Scientist: The target is the ribosomal processing cysteine protease Prp from a Tissierellia bacterium.

Target sequence: MLNIKLIKSKDFFTGLFISGHAFMGEPGEDIVCASVSTLGITLANYLVEVLKISEEMLGIHAIENDEASILSINIEDENIIEKNEVQNGFKFFEIGMISLLEDYSEYIELIYQEV

Starting minibinder: SSDRITREELDRYFARFRELAERAADDPEAKAELEEVVRRLFEALDRSGQLGGLPPAFPRIMLAGINLFPDNPEILEILLEDMGALLKFILFPH

Structure prediction before any mutation:
């Protein structure tokens, strides 16, 4: 089971938390893990490499090992959060997760957390 | 039944996607062709029976990215590179 949390404040996305196994060991589950991981990594790469926002300002934390994978983004700076380009990155991630849920709802839990 | 898409053919599809993405911000015809060639790839994968290893969401995700970021060729390049690597992993896992 992959657990995805999208974090919002005052109608802005402010962060993301992905947790679960990078490998589930079953055919088909590898594809779901790979798809969610790709979406998360694409968002992180967009924010860092295209928008030139430091990993420190994004609160990026990534852990991958044999037992679990964690990716988190937590942005506290309102000037960064309010940029349309930042919000569009999170919106793309959200669209990707909603699309995957249409096909893989048994493997993915998506929740929203207001802060 | 159709011929299976090879790794080299997939690479050529993604090279074409990147070429079109460079123009999509300023050229609506390039954007429309990018969308069409994405659809053609997945239709070819469907005809060849290769879609059994792919989420049906993949073409929707690629098209959503193209439509959300028409004015930003850098994000389209990242999206296409990352989705291309993912498709290769799924289709040719070894």
């Amino acid at each position: 089971m992959l657990n995805i949390k999208l974090i919002k404040s005052k109608d802005f996305f402010t962060g993301l938390f992905i947790s679960g196994h990078a490998f589930m060991g079953e055919p088909g589950e590898d594809i779901v893990c790979a798809s969610v991981s790709t979406l998360g990594i694409t968002l992180a790469n967009y924010l860092v490499e295209v928008l030139k926002i430091s990993e420190e300002m994004l609160g990026i934390h990534a852990i991958e090992n044999d037992e679990a994978s964690i990716l988190s983004i937590n942005i506290e700076d309102e000037n960064i959060i309010e940029k349309n380009e930042v919000q569009n990155g999170f919106k793309f991630f959200e669209i990707g997760m909603i699309s995957l849920l249409e096909d893989y709802s048994e493997y993915i839990e998506l929740i929203y957390q207001e802060v | 039944s159709s011929d299976r898409i090879t790794r080299e053919e997939l690479d050529r599809y993604f090279a074409r996607f990147r070429e079109l993405a460079e123009r999509a911000a300023d050229d609506p015809e390039a954007k429309a062709e990018l969308e069409e060639v994405v659809r053609r790839l997945f239709e070819a994968l469907d005809r060849s029976g290769q879609l059994g290893g792919l989420p049906p969401a993949f073409p929707r995700i690629m098209l959503a990215g193209i439509n959300l970021f028409p004015d930003n060729p850098e994000i389209l390049e990242i999206l296409l590179e990352d989705m291309g690597a993912l498709l290769k992993f799924i289709l040719f896992p070894h």

All structures and outcomes here are computed predictions, untested by experiment.

I'm tempted to drop the binder mutant with Arg60Glu and Gly65Ala, both in helix 3. Would that mean missing a better binder?

Colleague: No, drop it; predicted binding declines, and the starting design remains the running best. Arg60 forms salt bridges with target Glu102 and Asp103 and hydrogen-bonds to the backbone of target Ser99, while Gly65 grazes target Phe92. The mutant has no reliable placement. Glutamate could repel that acidic patch, though the added methyl at 65 may also matter.

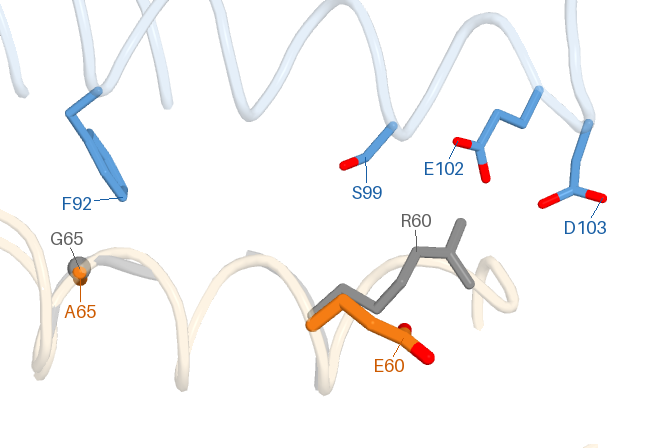
Arg60Glu and Gly65Ala with target Phe92, Ser99, Glu102 and Asp103, showing old side chains in gray, new ones in orange and target residues in blue. The close-ups each come from a single predicted structure, whose polar contacts are dashed; only those that persist from model to model count as bonds in the text.

Scientist: Should Gly53Pro with Leu68Ile be considered a downgrade from the running best?

Colleague: No, a large predicted upgrade, and both carry forward. Loop position 53 only brushes target Ile31 either way. In helix 3, Leu68 rests against target Lys91, Phe92 and Ile95, whereas isoleucine meets Asn88 and Phe92. Binder Phe58 gains target Ser35 and binder Phe69 gains target Tyr46, although Arg60 loses its bridge to Asp103. A stiffer loop or better seating could explain the gain.

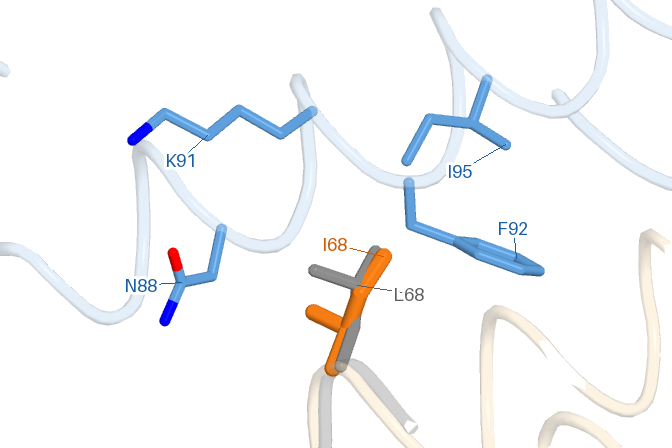
Leu68Ile with target Asn88, Lys91, Phe92 and Ile95.

Scientist: Summarise the binding consequence of Leu54Lys with Leu86Met.

Colleague: Sharply reduced binding is predicted. Loop residue Leu54 hardly reaches target Tyr104, while Leu86 in helix 4 lies against target Ala34, Ser35 and Thr38. The mutant cannot be placed with confidence. Either a new charge in the loop or the more flexible methionine might be responsible.

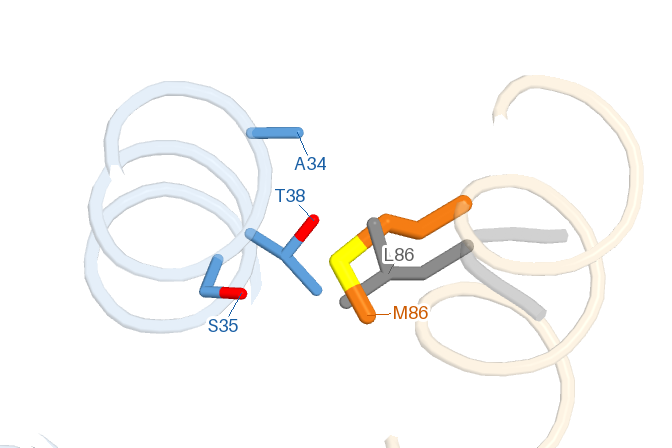
Leu86Met with target Ala34, Ser35 and Thr38.

Scientist: Does Met83Phe, in helix 4, bind less well than the running best?

Colleague: No, it is predicted to bind far better and becomes the running best. Methionine makes no consistent target contact, but phenylalanine settles against target Thr38 and Leu39. Its rigid, nonpolar ring probably fills space that methionine leaves open. Binder Arg60 also regains its bridge to target Asp103, while Phe58 leaves target Ser35.

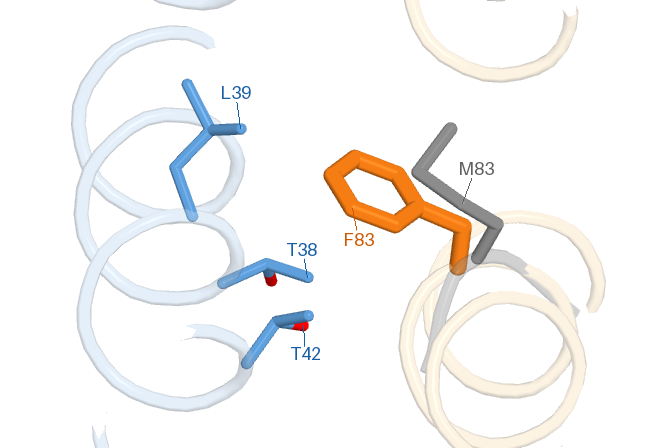
Met83Phe with target Thr38, Leu39 and Thr42.

Scientist: Would dropping Pro56Asp with Glu74Gln mean missing a better binder?

Colleague: No, modelled binding declines. Loop residue Pro56 leans on target Asp103. Aspartate makes a backbone hydrogen bond there, as does neighbouring Ala57, but brings two negative charges together, a plausible cost. Position 74 in helix 4 touches target Val50 either way, and binder Ile61 trades target Leu100 for Leu39.

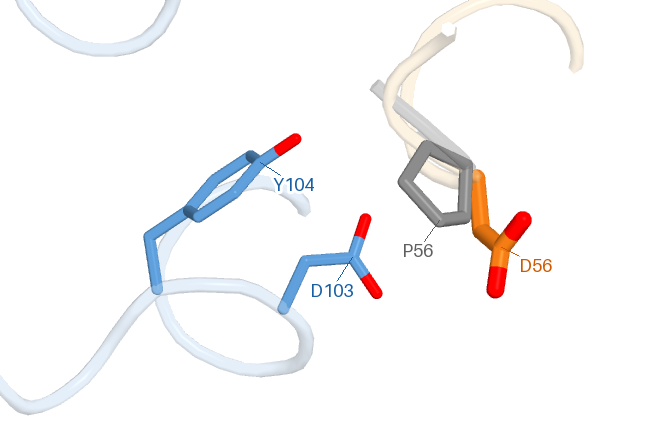
Pro56Asp with target Asp103 and Tyr104.

Scientist: Is Leu79Ile with Asp82Asn, both in helix 4, a downgrade?

Colleague: No, a predicted upgrade, and both join the running best. Position 79 still meets target Phe92, and 82 still hydrogen-bonds to target Thr42. Binder Ile61 loses target Leu100, and Phe69 loses target Gly89, so the contacts don't explain the gain. A neutral amide may be easier to bury than a carboxylate, but neither mutation is tested alone.

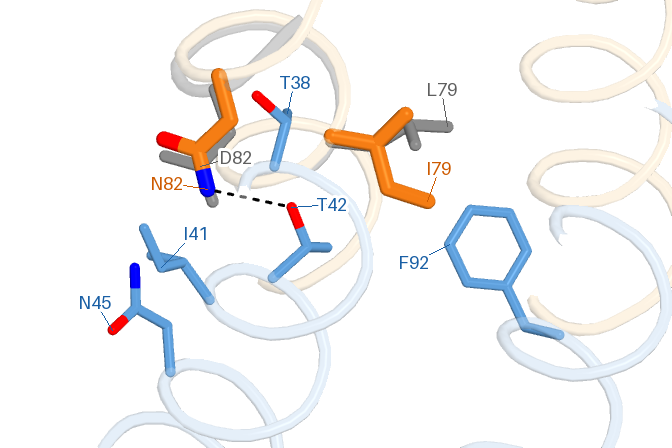
Asp82Asn and Leu79Ile with target Thr38, Ile41, Thr42, Asn45 and Phe92.

Scientist: What is the binding consequence of Asn82Ser with Leu86Tyr?

Colleague: Greatly reduced binding, by prediction. Serine keeps the hydrogen bond to target Thr42. Where Leu86 touches target Ala34, tyrosine also reaches Ser35 and hydrogen-bonds to the backbone of target Ile31. Binder Ile61 even recovers target Leu100. These additions leave the loss unexplained; perhaps tyrosine is too bulky or serine too small.

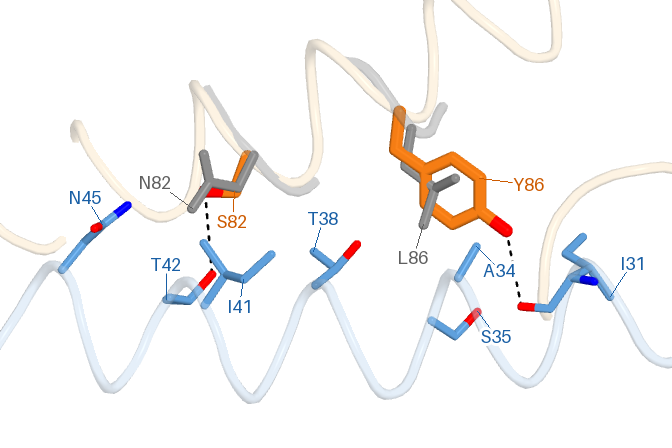
Leu86Tyr and Asn82Ser with target Ile31, Ala34, Ser35, Thr38, Ile41, Thr42 and Asn45.

Scientist: Does Ala57Gly with Glu74Arg bind less well than the running best?

Colleague: Yes, far less well in the prediction. Ala57 in helix 3 nestles against target Ser99 and Leu100, and Glu74 against target Val50. No dependable complex emerges for the mutant. Glycine removes a contacting methyl and may loosen the helix, while the charge reversal at 74 could also contribute.

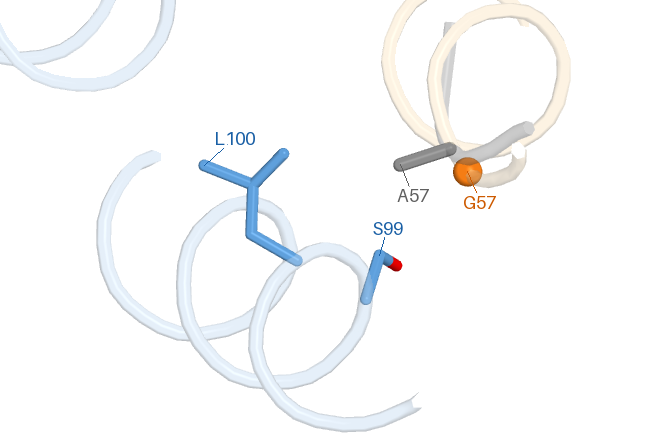
Ala57Gly with target Ser99 and Leu100.

Scientist: I'm inclined to leave Phe83Leu off the panel. Would I miss a better binder?

Colleague: No, predicted binding falls steeply. Phe83 covers target Thr38 and Leu39, and with leucine the binder's position becomes uncertain. Being hydrophobic seems insufficient here; the ring's size and shape probably matter.

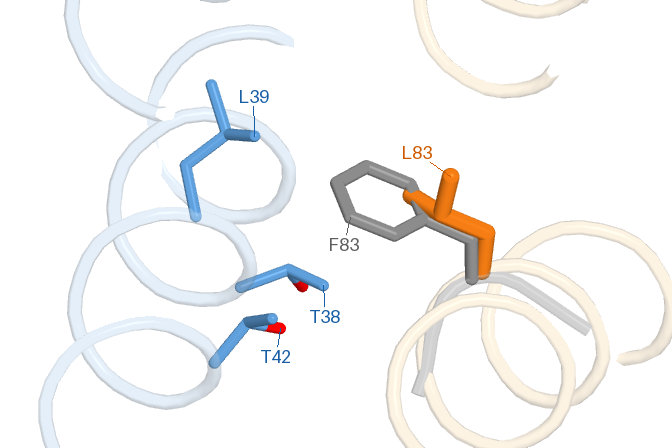
Phe83Leu with target Thr38, Leu39 and Thr42.

Scientist: Should we count Ile68Phe with Ile79Leu as a downgrade?

Colleague: Yes, a predicted downgrade. Phe68 keeps isoleucine's contacts with target Asn88 and Phe92 and adds Lys91 and Ile95. Position 79, back to its original leucine, still meets target Phe92. Broader contact need not mean a better fit, though the reversion could equally be the cost.

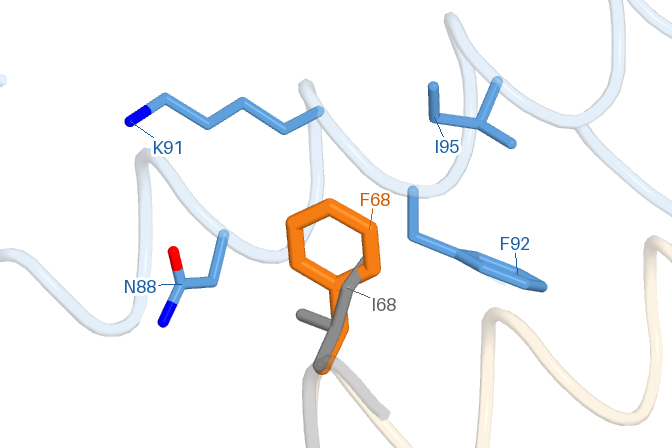
Ile68Phe with target Asn88, Lys91, Phe92 and Ile95.

Scientist: Summarise what Ile79Phe with Asn82Ile does to binding.

Colleague: Expected binding is much reduced. Ile79 sits against target Phe92 and Asn82 hydrogen-bonds to target Thr42, but the mutant finds no trustworthy arrangement. Isoleucine's side chain cannot make that bond, and a ring at 79 may crowd Phe92.

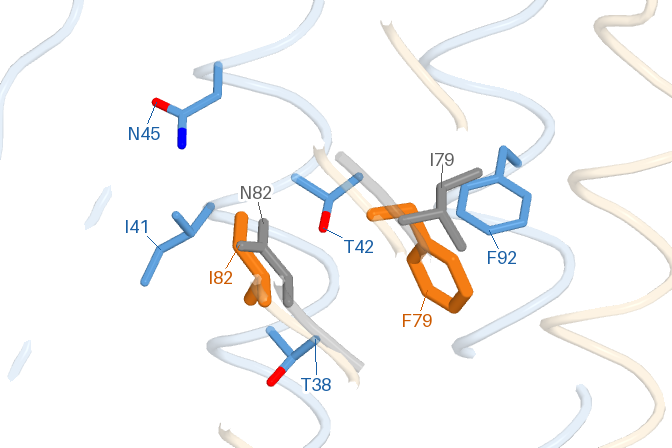
Asn82Ile and Ile79Phe with target Thr38, Ile41, Thr42, Asn45 and Phe92.

Scientist: Does Phe83Gly bind less well than the running best?

Colleague: Yes, it is predicted to bind far less well, and its placement is unreliable. Glycine removes the whole side chain that covers target Thr38 and Leu39, probably leaving a gap, and may also weaken helix 4.

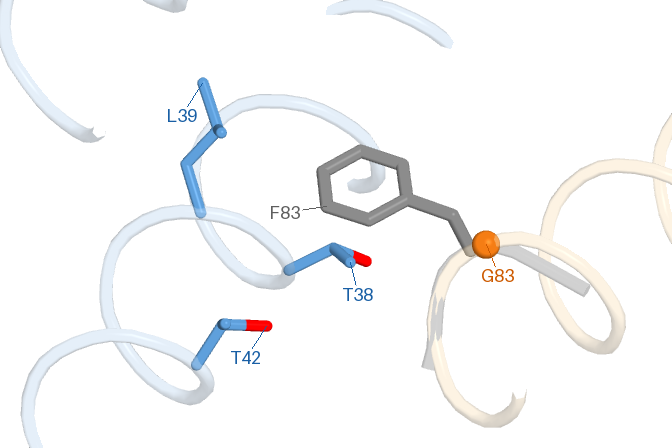
Phe83Gly with target Thr38, Leu39 and Thr42.

Scientist: If I drop Ala57Leu with Ile75Gln, do I lose a better binder?

Colleague: No, computed binding declines. Leu57 keeps alanine's contact with target Leu100 but loses Ser99, while position 75 in helix 4 stays against target Tyr46. Binder Pro56 leaves target Asp103, and Arg60 loses its hydrogen bond to Ser99. New contacts, from binder Pro53, Ala64 and Phe83 to target Tyr104, Ile95 and Thr42 respectively, don't compensate. Leucine may nudge helix 3 aside, or polar glutamine may suit the tyrosine ring poorly.

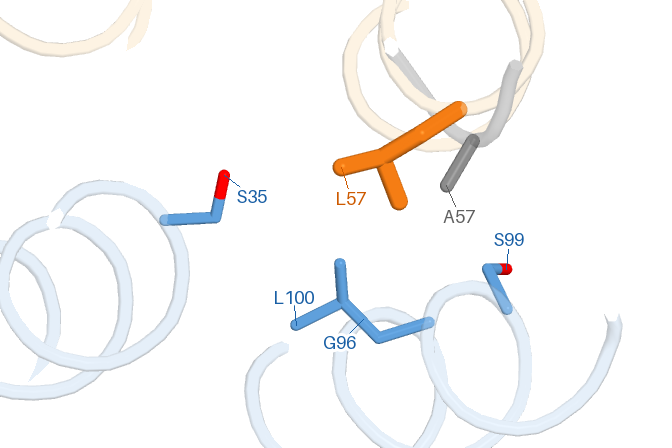
Ala57Leu with target Ser35, Gly96, Ser99 and Leu100.

Scientist: Is Ile78Leu, in helix 4, a downgrade from the running best?

Colleague: No, essentially a lateral move in predicted binding, so Ile78 stays. Isoleucine touches target Thr42 and Asn45, and leucine touches Asn45 and Tyr46. This spot appears to accept either shape.

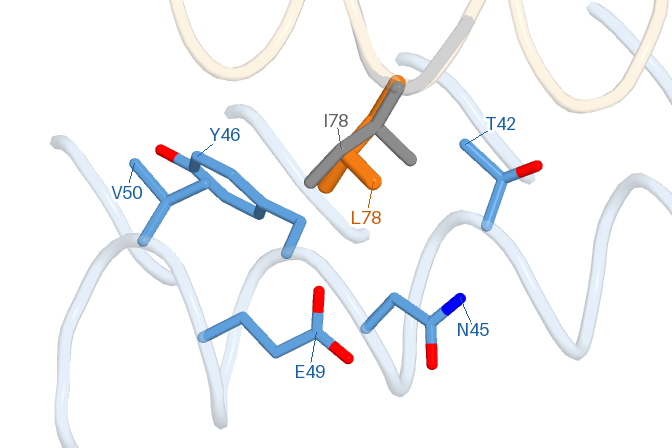
Ile78Leu with target Thr42, Asn45, Tyr46, Glu49 and Val50.

Scientist: What is the consequence of Phe69His with Ile79Val?

Colleague: Strongly reduced binding is predicted. Phe69, in the loop after helix 3, lies among target Tyr46, Asn88 and Phe92, and Ile79 also meets Phe92. The mutant has no convincing docked position. Histidine is more polar and valine shorter, so either could weaken this nonpolar cluster.

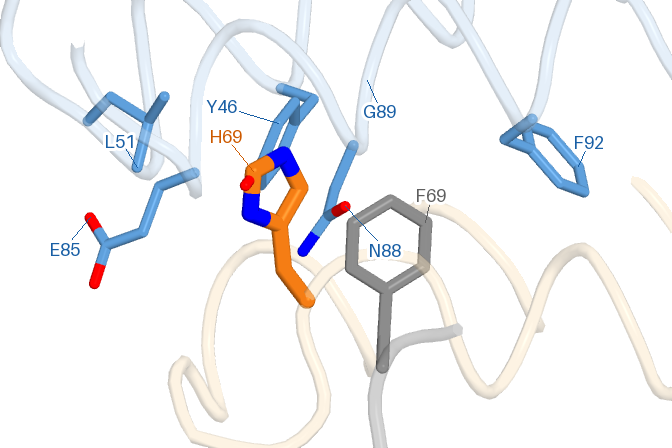
Phe69His overlaid on the earlier design's pose, with target Tyr46, Leu51, Glu85, Asn88, Gly89 and Phe92.

Scientist: Does Phe69Arg alone bind less well than the running best?

Colleague: Yes, far less well, by prediction. The phenylalanine ring fits against target Tyr46, Asn88 and Phe92, whereas the arginine mutant cannot be reliably positioned. This isolates position 69 and suggests that a flexible, charged side chain is a poor substitute between those aromatics.

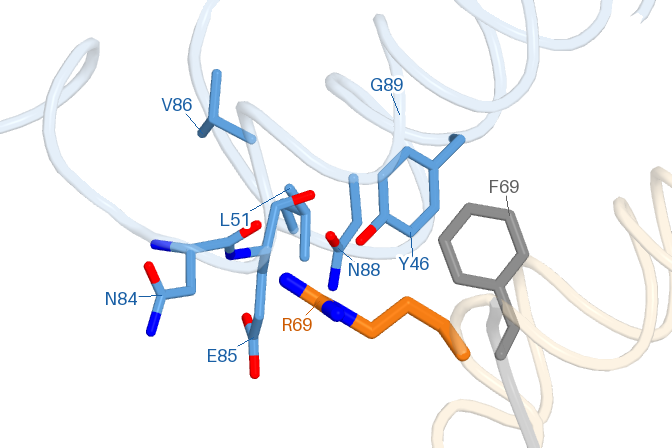
Phe69Arg overlaid on the earlier design's pose, with target Tyr46, Leu51, Asn84, Glu85, Val86, Asn88 and Gly89.

Scientist: I'm tempted to drop Ile61Ser with Phe83Asn. Would that mean missing a better binder?

Colleague: No, predicted binding declines severely. Ile61 in helix 3 covers target Phe92 and Gly96, and Phe83 covers target Thr38 and Leu39. With smaller, polar replacements, no credible complex appears. Losing Phe83 is costly on its own, so Ile61's share is unknown.

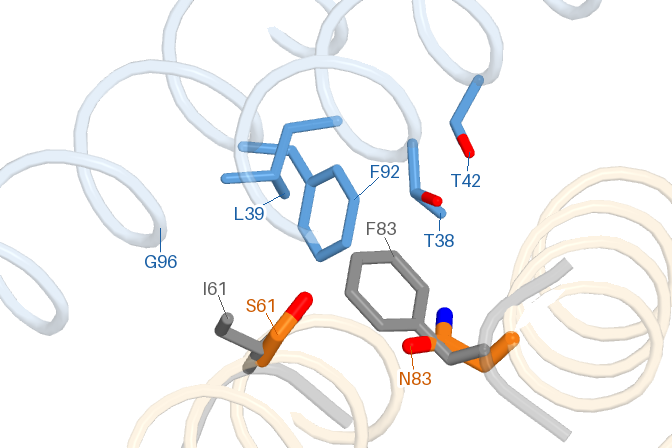
Ile61Ser and Phe83Asn with target Thr38, Leu39, Thr42, Phe92 and Gly96.

Scientist: Should Arg60Lys with Asn72Asp be considered a downgrade?

Colleague: No, predicted binding is about level, and the running best stands. Lysine keeps the salt bridge to target Glu102 and touches Ser99, but lacks arginine's bridge to Asp103 and hydrogen bond to the Ser99 backbone. Loop position 72 skims target Tyr46 and Val50 either way. Positive charge at 60 may matter more than the exact bonds.

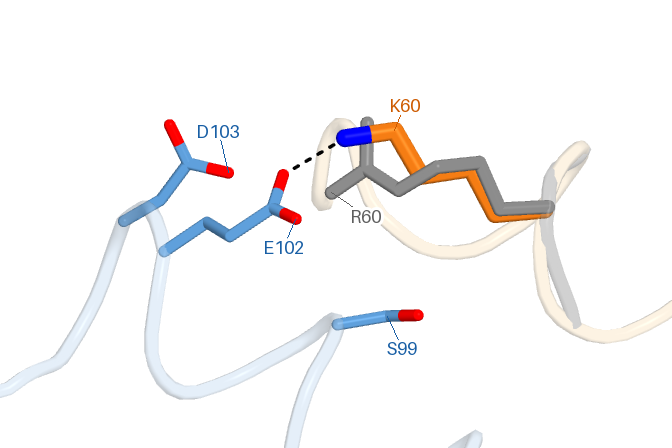
Arg60Lys with target Ser99, Glu102 and Asp103.

Scientist: Which design is best overall?

Colleague: The one carrying Gly53Pro, Leu68Ile, Leu79Ile, Asp82Asn and Met83Phe. It is predicted to bind far better than the start, with a confidently modelled interface.

Final sequence: SSDRITREELDRYFARFRELAERAADDPEAKAELEEVVRRLFEALDRSGQLGPLPPAFPRIMLAGINIFPDNPEILEIILENFGALLKFILFPH

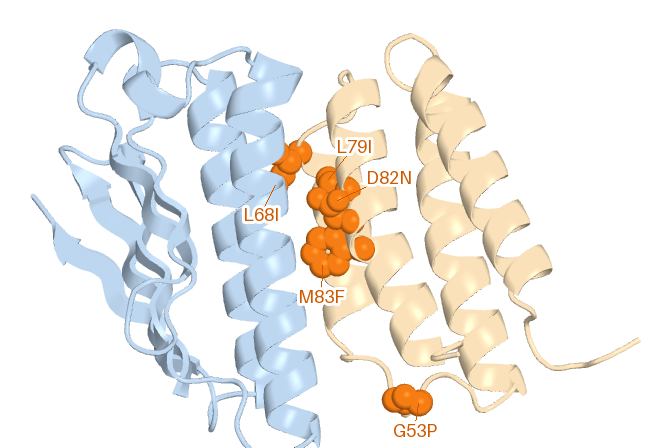
The final complex, with the target pale blue, the binder pale orange and side chains that differ from the start as orange spheres.

Scientist: What does this target want from a binder?

Colleague: The predictions favor nonpolar packing from helices 3 and 4 and the loop between them. The clearest preferences are phenylalanine at binder position 83, against target Thr38 and Leu39, and at 69, against target Tyr46 and Phe92. Isoleucines at binder 61, 68 and 79 surround that Phe92, while 78 accepts isoleucine or leucine.

Evidence from paired mutations is less certain. It favors a positive binder residue at 60 facing target Glu102 and Asp103, asparagine at 82 for target Thr42, alanine at 57 against target Ser99 and Leu100, and leucine at 86 beside target Ala34.

The predictions argue against shrinking binder Phe83, putting arginine at 69 and, more tentatively, placing acidic residues near target Asp103. They also discourage adding bulk merely to gain contacts, since the mutants with Phe68 or Tyr86 touch more of the target yet fare worse.